Student: The target is a nuclear transport factor 2 family protein from Bacteroidales: MQEIQDKMALRELVDHFSNLSDEKKVAEQMELFTDDAEVVSISGEQVFTSKGKKEIGDAFRNFLALFHTVYHINGQHTATINGDTATGIYYCQVVLIGNQDGKNIGNFSGVRYNDEYVKTDGKWFIKKRTSHFMYTDIREVK

The starting design is a 64-residue minibinder: QLKYTAQEVFKIASSLNEEDDYDFVLEAKEFLVENKKELVPDFYFTFINAMFERGLKIVEEAMQ

In silico complex, binder last:
Amino acid sequence: MQEIQDKMALRELVDHFSNLSDEKKVAEQMELFTDDAEVVSISGEQVFTSKGKKEIGDAFRNFLALFHTVYHINGQHTATINGDTATGIYYCQVVLIGNQDGKNIGNFSGVRYNDEYVKTDGKWFIKKRTSHFMYTDIREVK
Amino acid sequence: QLKYTAQEVFKIASSLNEEDDYDFVLEAKEFLVENKKELVPDFYFTFINAMFERGLKIVEEAMQ
């Protein structure tokens, strides 16, 4: 019973996170992280890291501001619960559309997230998120 | 030997706001462009460069 409730709560956490991204509610997104959270993006041998709510918040704000349309569709999410800690893997289709030199340019990415979660006072938070860009397609959109 | 690492360039770009120094931000952006093949994958260059371009406009407007 508790494991089912925890898995449901973790699914809602990541879906809520994506909804907040699409609305650019960065301050509210930061409340879904632990104070010492880490966001990592890996590309080949390069690793880009933001640590703590201030760095993560600044990065999200400056990145999301590039686009007039942010669109996340979350896919399958699997989680392994161990008491008040958990790990998760989930997939997301992300569309990011902005104006570049007078044209609407869309970035269409498939992303896999590896998450680490902690439960504090009955509520789950993201402690670490690692992003793996599985593919990206860039094209003009109407 | 490069003046900035990829992580340093990323942190500069991702933290930009109206209080940053225009000449410093421009120097960092020019460093990114001049060294892009050695510094970042093409995928990330587009986003990091776009954040610099936006950041320069923000700083420029704050100076006026």

Where do they meet?

Tutor: The site spans target strands carrying Ser41, Ser43, Gln46, Phe48, Asn107 and Phe133, and a helical stretch including Glu55, Ala59, Asn62, Phe63 and Leu66. The binder meets it mainly through its first and third helices. All structures and binding effects here are evaluated computationally, not measured.

Student: Suppose the first round introduces F10H, K11R and A13T into the binder. What happens to binding?

Tutor: It would probably weaken greatly. In the starting binder's first helix, Phe10 rests against target Phe48, Lys11 forms a salt bridge with target Glu55, and Ala13 grazes target Asn62. The variant cannot be placed reliably. Polar histidine may suit Phe48 poorly, but these three changes cannot be separated.

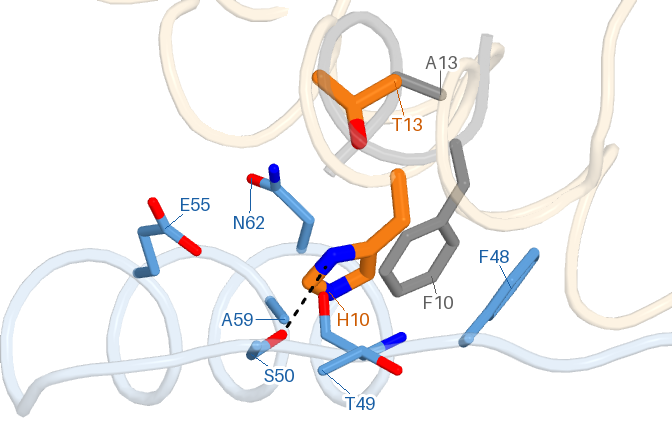
F10H and A13T, with old side chains gray, new ones orange, and target residues including Phe48, Glu55 and Asn62 blue. Here and below, any dashes link polar atoms that lie close in one sampled model; the description keeps to bonds found in a majority of the models.

Student: Does the E30D variant lose affinity?

Tutor: No, predicted affinity is preserved. Neither glutamate nor the shorter aspartate makes a lasting target contact from this spot in the second helix. With no gain, the starting design stays.

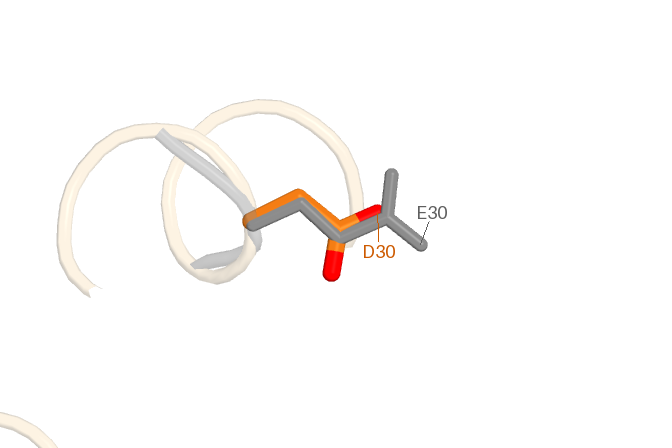
E30D, with no target residue near enough to draw.

Student: Is Y44R an improvement over the best design so far?

Tutor: No, it's a large predicted step backward. Tyr44, in the binder's third helix, hydrogen-bonds to target Ser41 and lies against Ser41, Ser43 and Phe48. With arginine, no dependable binding arrangement emerges. A long, positively charged side chain may fit this strand surface badly.

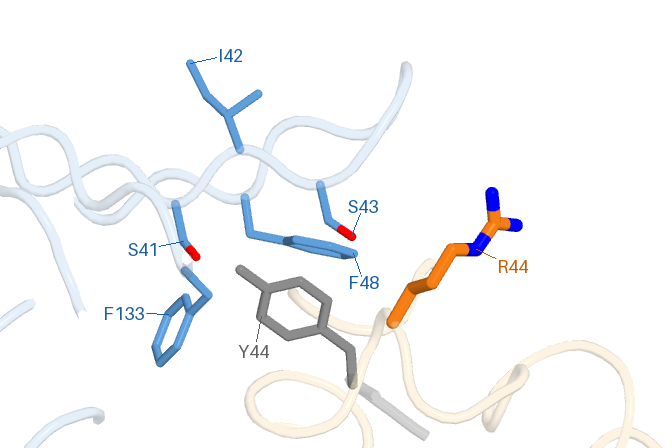
Y44R overlaid on the earlier design's pose, near target Ser41, Ser43 and Phe48.

Student: Is the variant with A6M and S15Q a stronger binder?

Tutor: No, it's predicted to be much weaker. In the first helix, Ala6 sits against target Phe48, while Ser15 only brushes target Asp58 and Asn62. Methionine might crowd Phe48, but the variant's placement is uncertain and either change could be responsible.

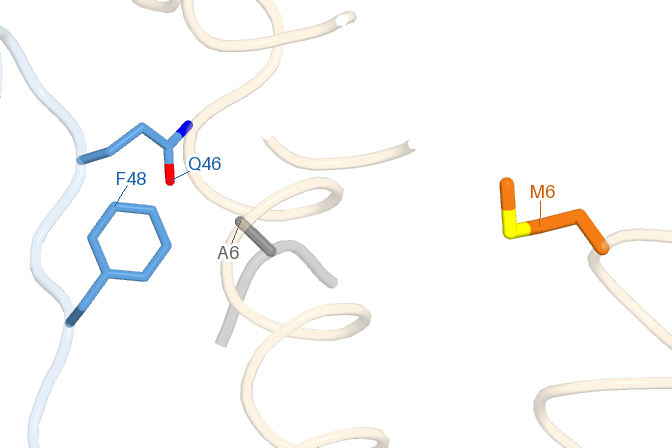
A6M overlaid on the earlier design's pose, beside target Gln46 and Phe48.

Student: Before I put A13L on the order sheet, does it hurt binding?

Tutor: Yes, predicted binding suffers badly, and the complex has no trustworthy pose. Binder Ala13 hardly reaches target Asn62, so its contacts don't explain this. Perhaps the first helix needs a small residue here to sit properly.

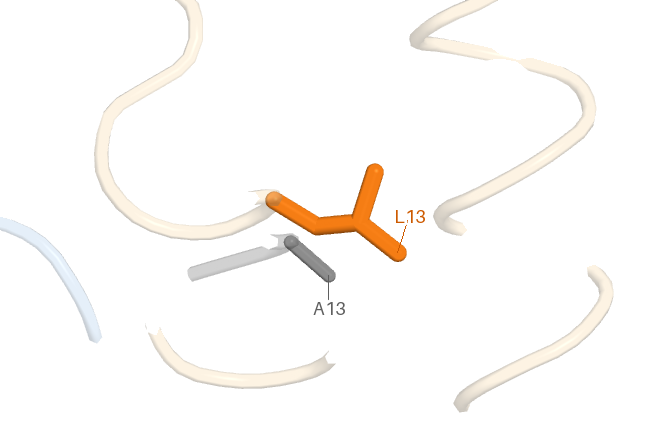
A13L, with no target residue within drawing range.

Student: Could you help me understand how V40I, F43Y and R54A affect recognition of the target?

Tutor: Modelled recognition suffers greatly. Binder loop residue Val40 touches target Phe48, whereas isoleucine has no stable contact. In the third helix, Tyr43 keeps phenylalanine's contacts with target Phe133 and Thr136, adding Ile138 and a hydrogen bond to Ser109. Binder Arg54's hydrogen bond to target Asn62 and packing against Ala65 and Leu66 vanish. The first helix also loses Ala6's contact with target Phe48 and Ser14's backbone bond to target Ala59. New contacts evidently need not outweigh losses.

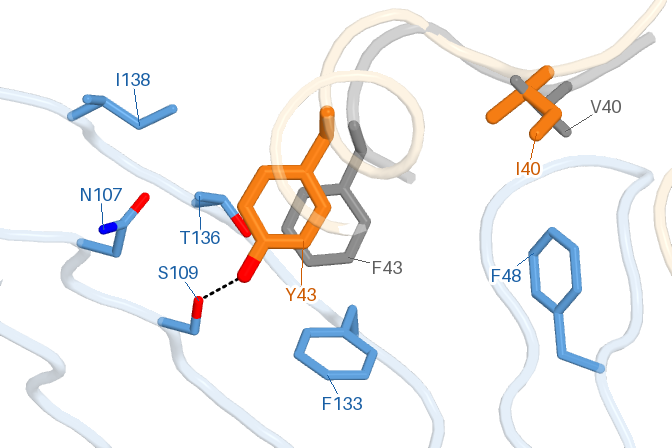
F43Y and V40I, with target residues including Phe48, Ser109, Phe133 and Ile138.

Student: Suppose L39K is introduced. What happens to binding?

Tutor: It would probably weaken. Leu39, in the second helix, skims target Gln46, while lysine finds no steady partner. Binder Tyr44 gains contact with target Phe133, but binder Ala6 and Val40 both leave target Phe48, suggesting a less favorable seating.

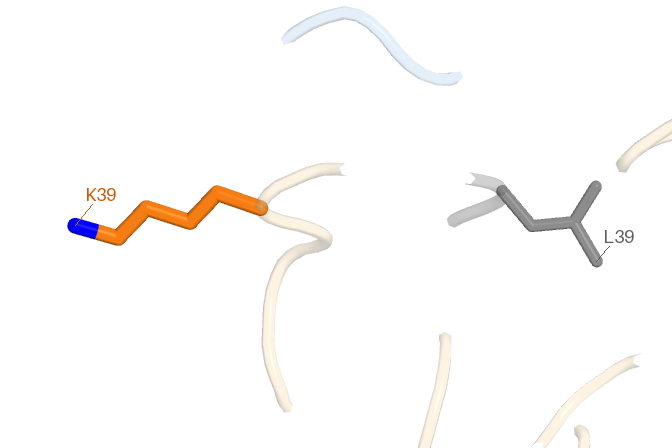
L39K, with the old binder overlaid on the new pose and no target residue close enough to draw.

Student: Does R54A alone lose affinity?

Tutor: Yes, much predicted affinity is lost. Arginine's polar tip bonds to target Asn62, and its long side chain lies along Ala65 and Leu66. Alanine merely grazes Leu66. That lost reach probably matters, and could account for much of the earlier triple variant's decline.

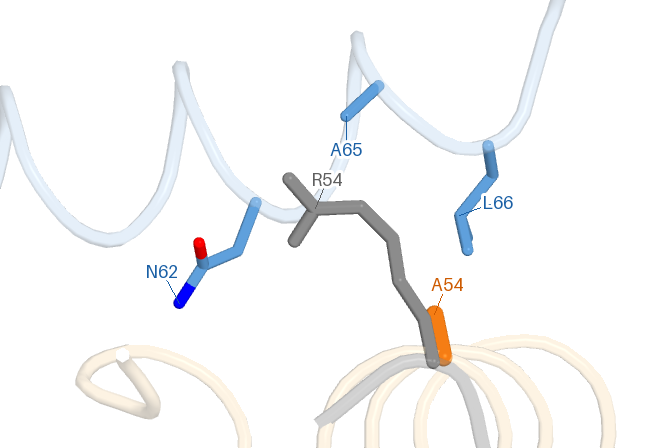
R54A beside target Asn62, Ala65 and Leu66.

Student: Is E30D with Y44D an improvement over the best design so far?

Tutor: Yes, a predicted improvement, and both changes carry forward. Binder Asp44 hydrogen-bonds to target Ser43 in place of tyrosine's bond to Ser41, and still touches Phe48, though binder Ala6 no longer does. Position 30 remains out of contact and E30D alone is neutral, so Y44D probably supplies the gain. A short carboxylate may pair well with the serine hydroxyl.

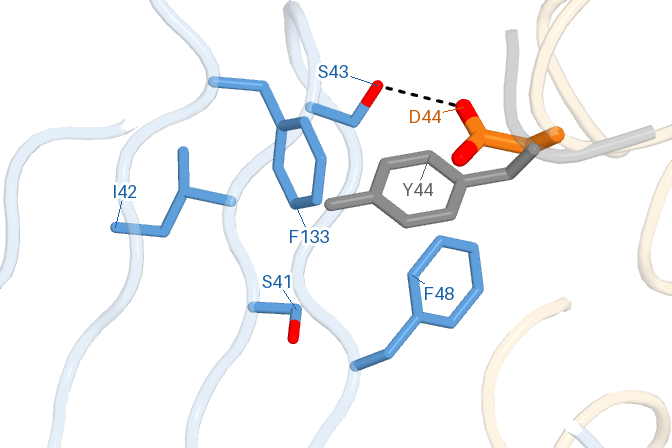
Y44D, with target residues including Ser41, Ser43 and Phe48.

Student: Does adding S15Y, F47Y and R54M make a stronger binder?

Tutor: No, a far weaker one is predicted, with no reliable placement. Beforehand, binder Ser15 brushes target Asp58 and Asn62, Phe47 in the third helix nestles against target Phe63, Phe67 and Asn107, and binder Arg54 bonds to target Asn62. Given R54A, losing arginine is a plausible cause, but this round doesn't isolate it.

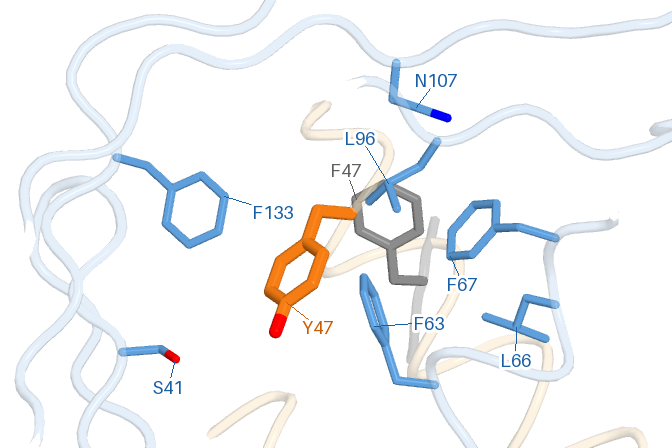
F47Y overlaid on the earlier design's pose, near target Phe63, Phe67 and Asn107.

Student: Before I order P41N, does it hurt binding?

Tutor: No, it's predicted to help, and it is kept. Binder loop residue Pro41 leans on target Gln46; asparagine instead hydrogen-bonds to both the backbone and side chain of target Ser43. Binder Phe43 also reaches that serine, and binder Ala6 regains target Phe48, although binder Leu39 loses a backbone bond to target Gln46. An amide offers bonds that proline's ring cannot, which may explain the gain.

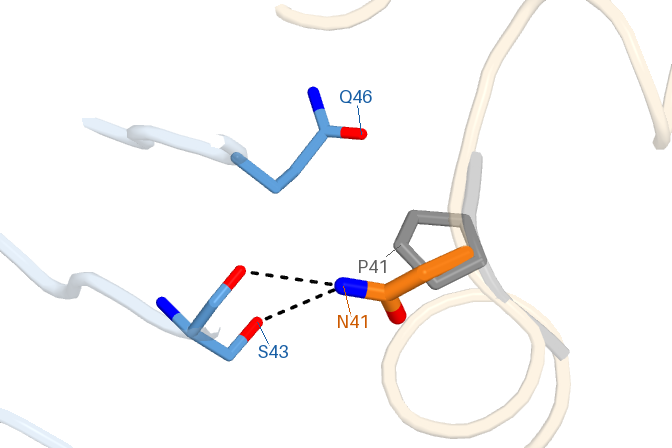
P41N beside target Ser43 and Gln46.

Student: Does the A13V variant lose affinity?

Tutor: Yes, computed affinity drops sharply. Alanine's faint contact with target Asn62 gives way to an unresolved pose. Leucine, valine and, alongside other changes, threonine all fare badly here, suggesting little room for branched side chains, though the contacts don't show why.

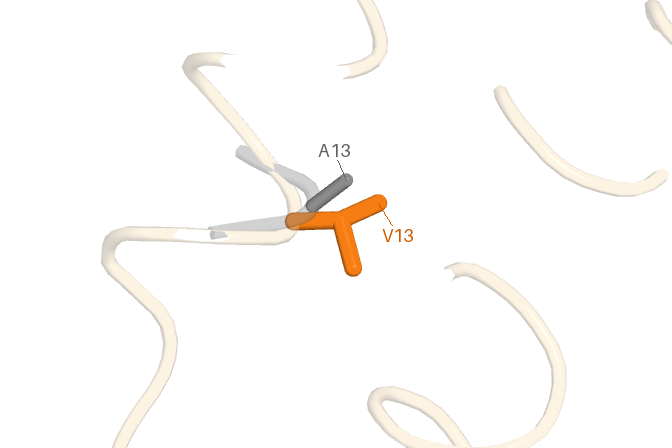
A13V, with no target residue close enough to show.

Student: Is S14Y an improvement over the best design so far?

Tutor: No, it's a predicted step backward. In the first helix, tyrosine keeps serine's contact with target Ala59 and backbone bond to Asn62, and reaches Phe48 and Phe63, but loses the backbone bond to Ala59. Binder Gln7 shifts its hydrogen bond from target Thr49 to Val47 and touches Phe48, which binder Ala6 and Asp44 leave. The ring seems to displace its neighbors.

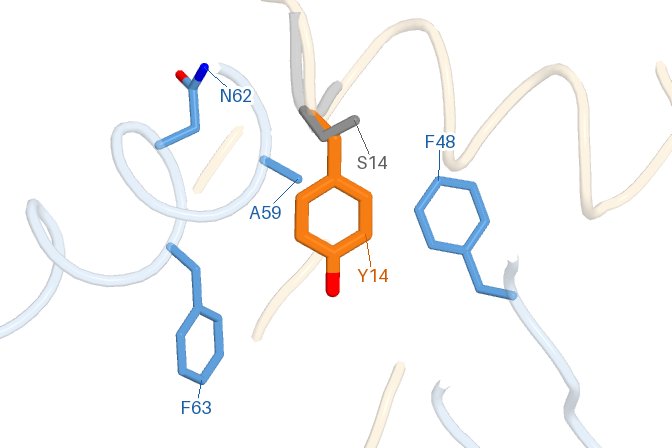
S14Y among target Phe48, Ala59, Asn62 and Phe63.

Student: I wonder how L16F affects recognition of the target.

Tutor: Recognition is expected to suffer. Both residues bond to target Asn62 through the binder loop's backbone, so the contacts leave the decline unexplained.

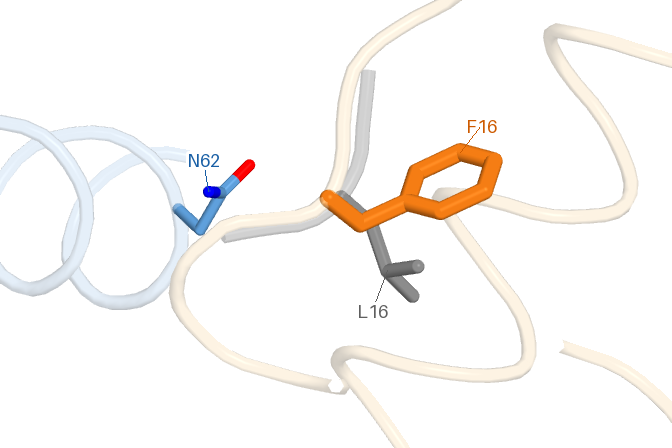
L16F beside target Asn62.

Student: Suppose S14A goes in. What happens to binding?

Tutor: Probably little change in predicted binding, so serine stays. Alanine keeps the packing against target Ala59 and the backbone bond to Asn62. The backbone bond to Ala59 goes, while binder Leu39 regains its bond to target Gln46. Set beside tyrosine, this suggests small size matters more than the hydroxyl.

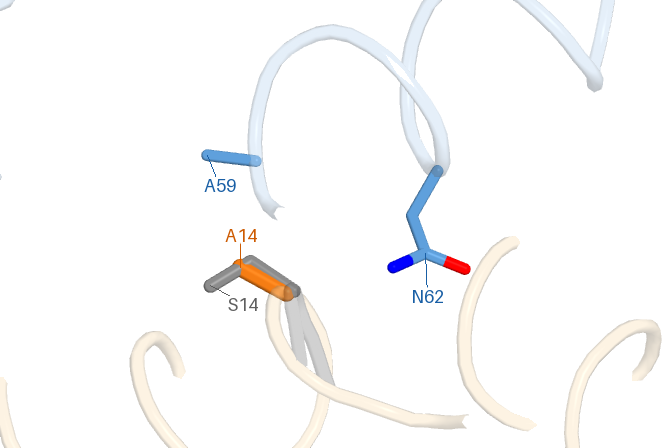
S14A beside target Ala59 and Asn62.

Student: Does the variant with D20S, D44F and F47Y lose affinity?

Tutor: No, it gains predicted affinity and becomes the best design so far. Binder Phe44 trades aspartate's hydrogen bond for broad packing across target Ser41, Ile42, Ser43, Gln46 and Phe48. Binder Tyr47 retains phenylalanine's contacts and adds a hydrogen bond to target Asn107. Binder loop position 20 has no lasting contact either way. Binder Leu39, Val40 and Asn41 all gain contacts with target Gln46, although Asn41 loses its bond to the target Ser43 side chain. Both rings plausibly help, but no single change can take the credit.

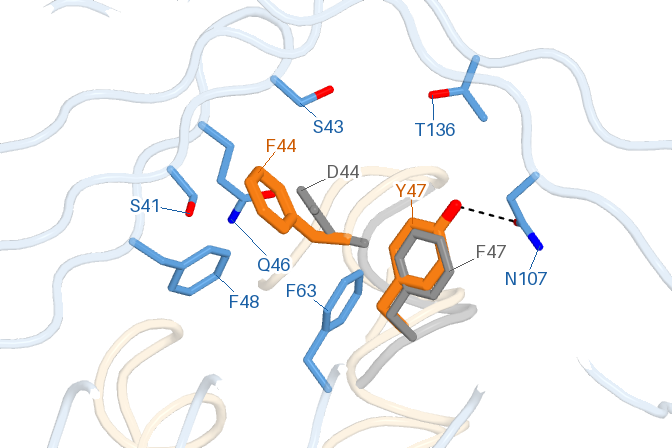
F47Y and D44F, with target residues including Ser43, Phe48, Phe63 and Asn107.

Student: Is L16M an improvement on that design?

Tutor: No, it's predicted to be on par, so leucine stays. The backbone bond to target Asn62 persists. This loop may accommodate flexible methionine more easily than a rigid phenylalanine ring.

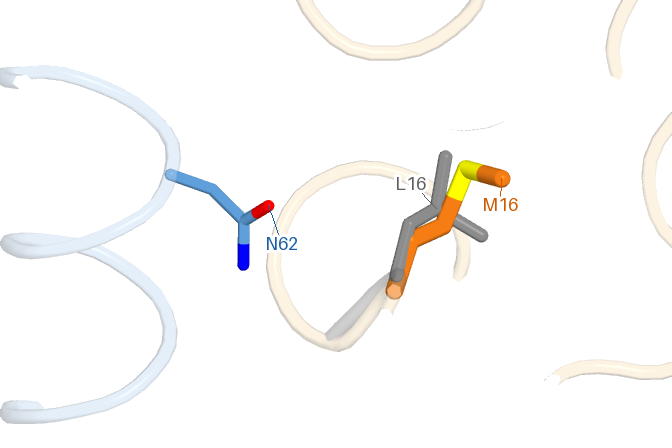
L16M beside target Asn62.

Student: Is the variant with K11R, S15T and L39Y a stronger binder?

Tutor: No, it's modelled as weaker. Binder Arg11 keeps lysine's salt bridge to target Glu55 and adds packing there. Binder Thr15 settles against target Asp58, which serine only brushes, and binder Tyr39 preserves the backbone bond to target Gln46. These contacts neither explain the loss nor single out a change.

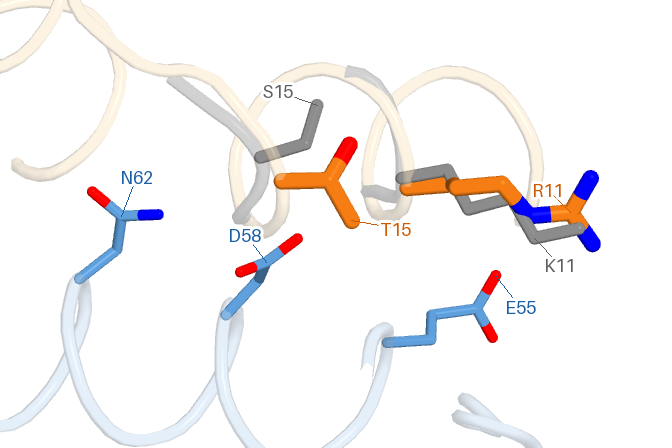
S15T and K11R near target Glu55, Asp58 and Asn62.

Student: Which design is best overall?

Tutor: The one carrying D20S, E30D, P41N, Y44F and F47Y relative to the start. It is predicted to bind far better, with a confidently modelled interface.

Its sequence is: QLKYTAQEVFKIASSLNEESDYDFVLEAKDFLVENKKELVNDFFFTYINAMFERGLKIVEEAMQ

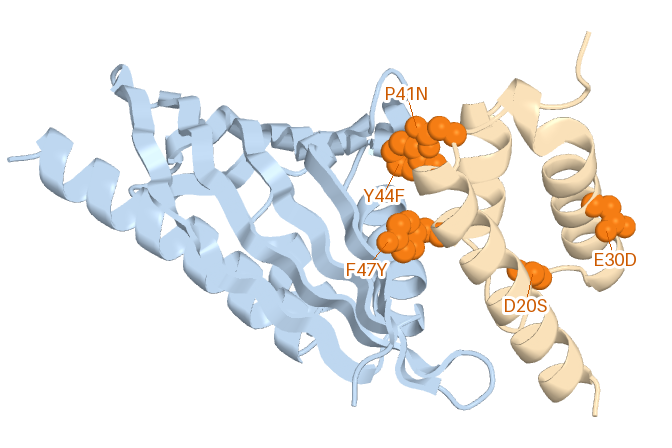
The whole final complex, with the target pale blue, the binder pale orange and side chains that differ from the start as orange spheres.

Student: So what does this target want from a binder?

Tutor: The predictions favor an aromatic face on the binder's third helix: Phe43 against target Phe133 and Thr136, Phe44 across the strands around target Ser43 and Phe48, and Tyr47 against target Phe63, Phe67 and Asn107. Aspartate also serves at binder position 44. Further along, binder Ala50 and Met51 cover target Leu66, and Arg54 supplies both length and a hydrogen bond to target Asn62. In the binder's loop, Asn41 offers a polar partner for target Ser43.

On the first helix, the favored design keeps Ala6 and Phe10 against target Phe48, Gln7 bonded to target Thr49, Lys11 paired with target Glu55, and small residues at 13 and 14. The predictions argue against enlarging those two positions, trimming Arg54 to alanine, or giving the binder arginine at 44, lysine at 39 or phenylalanine at 16.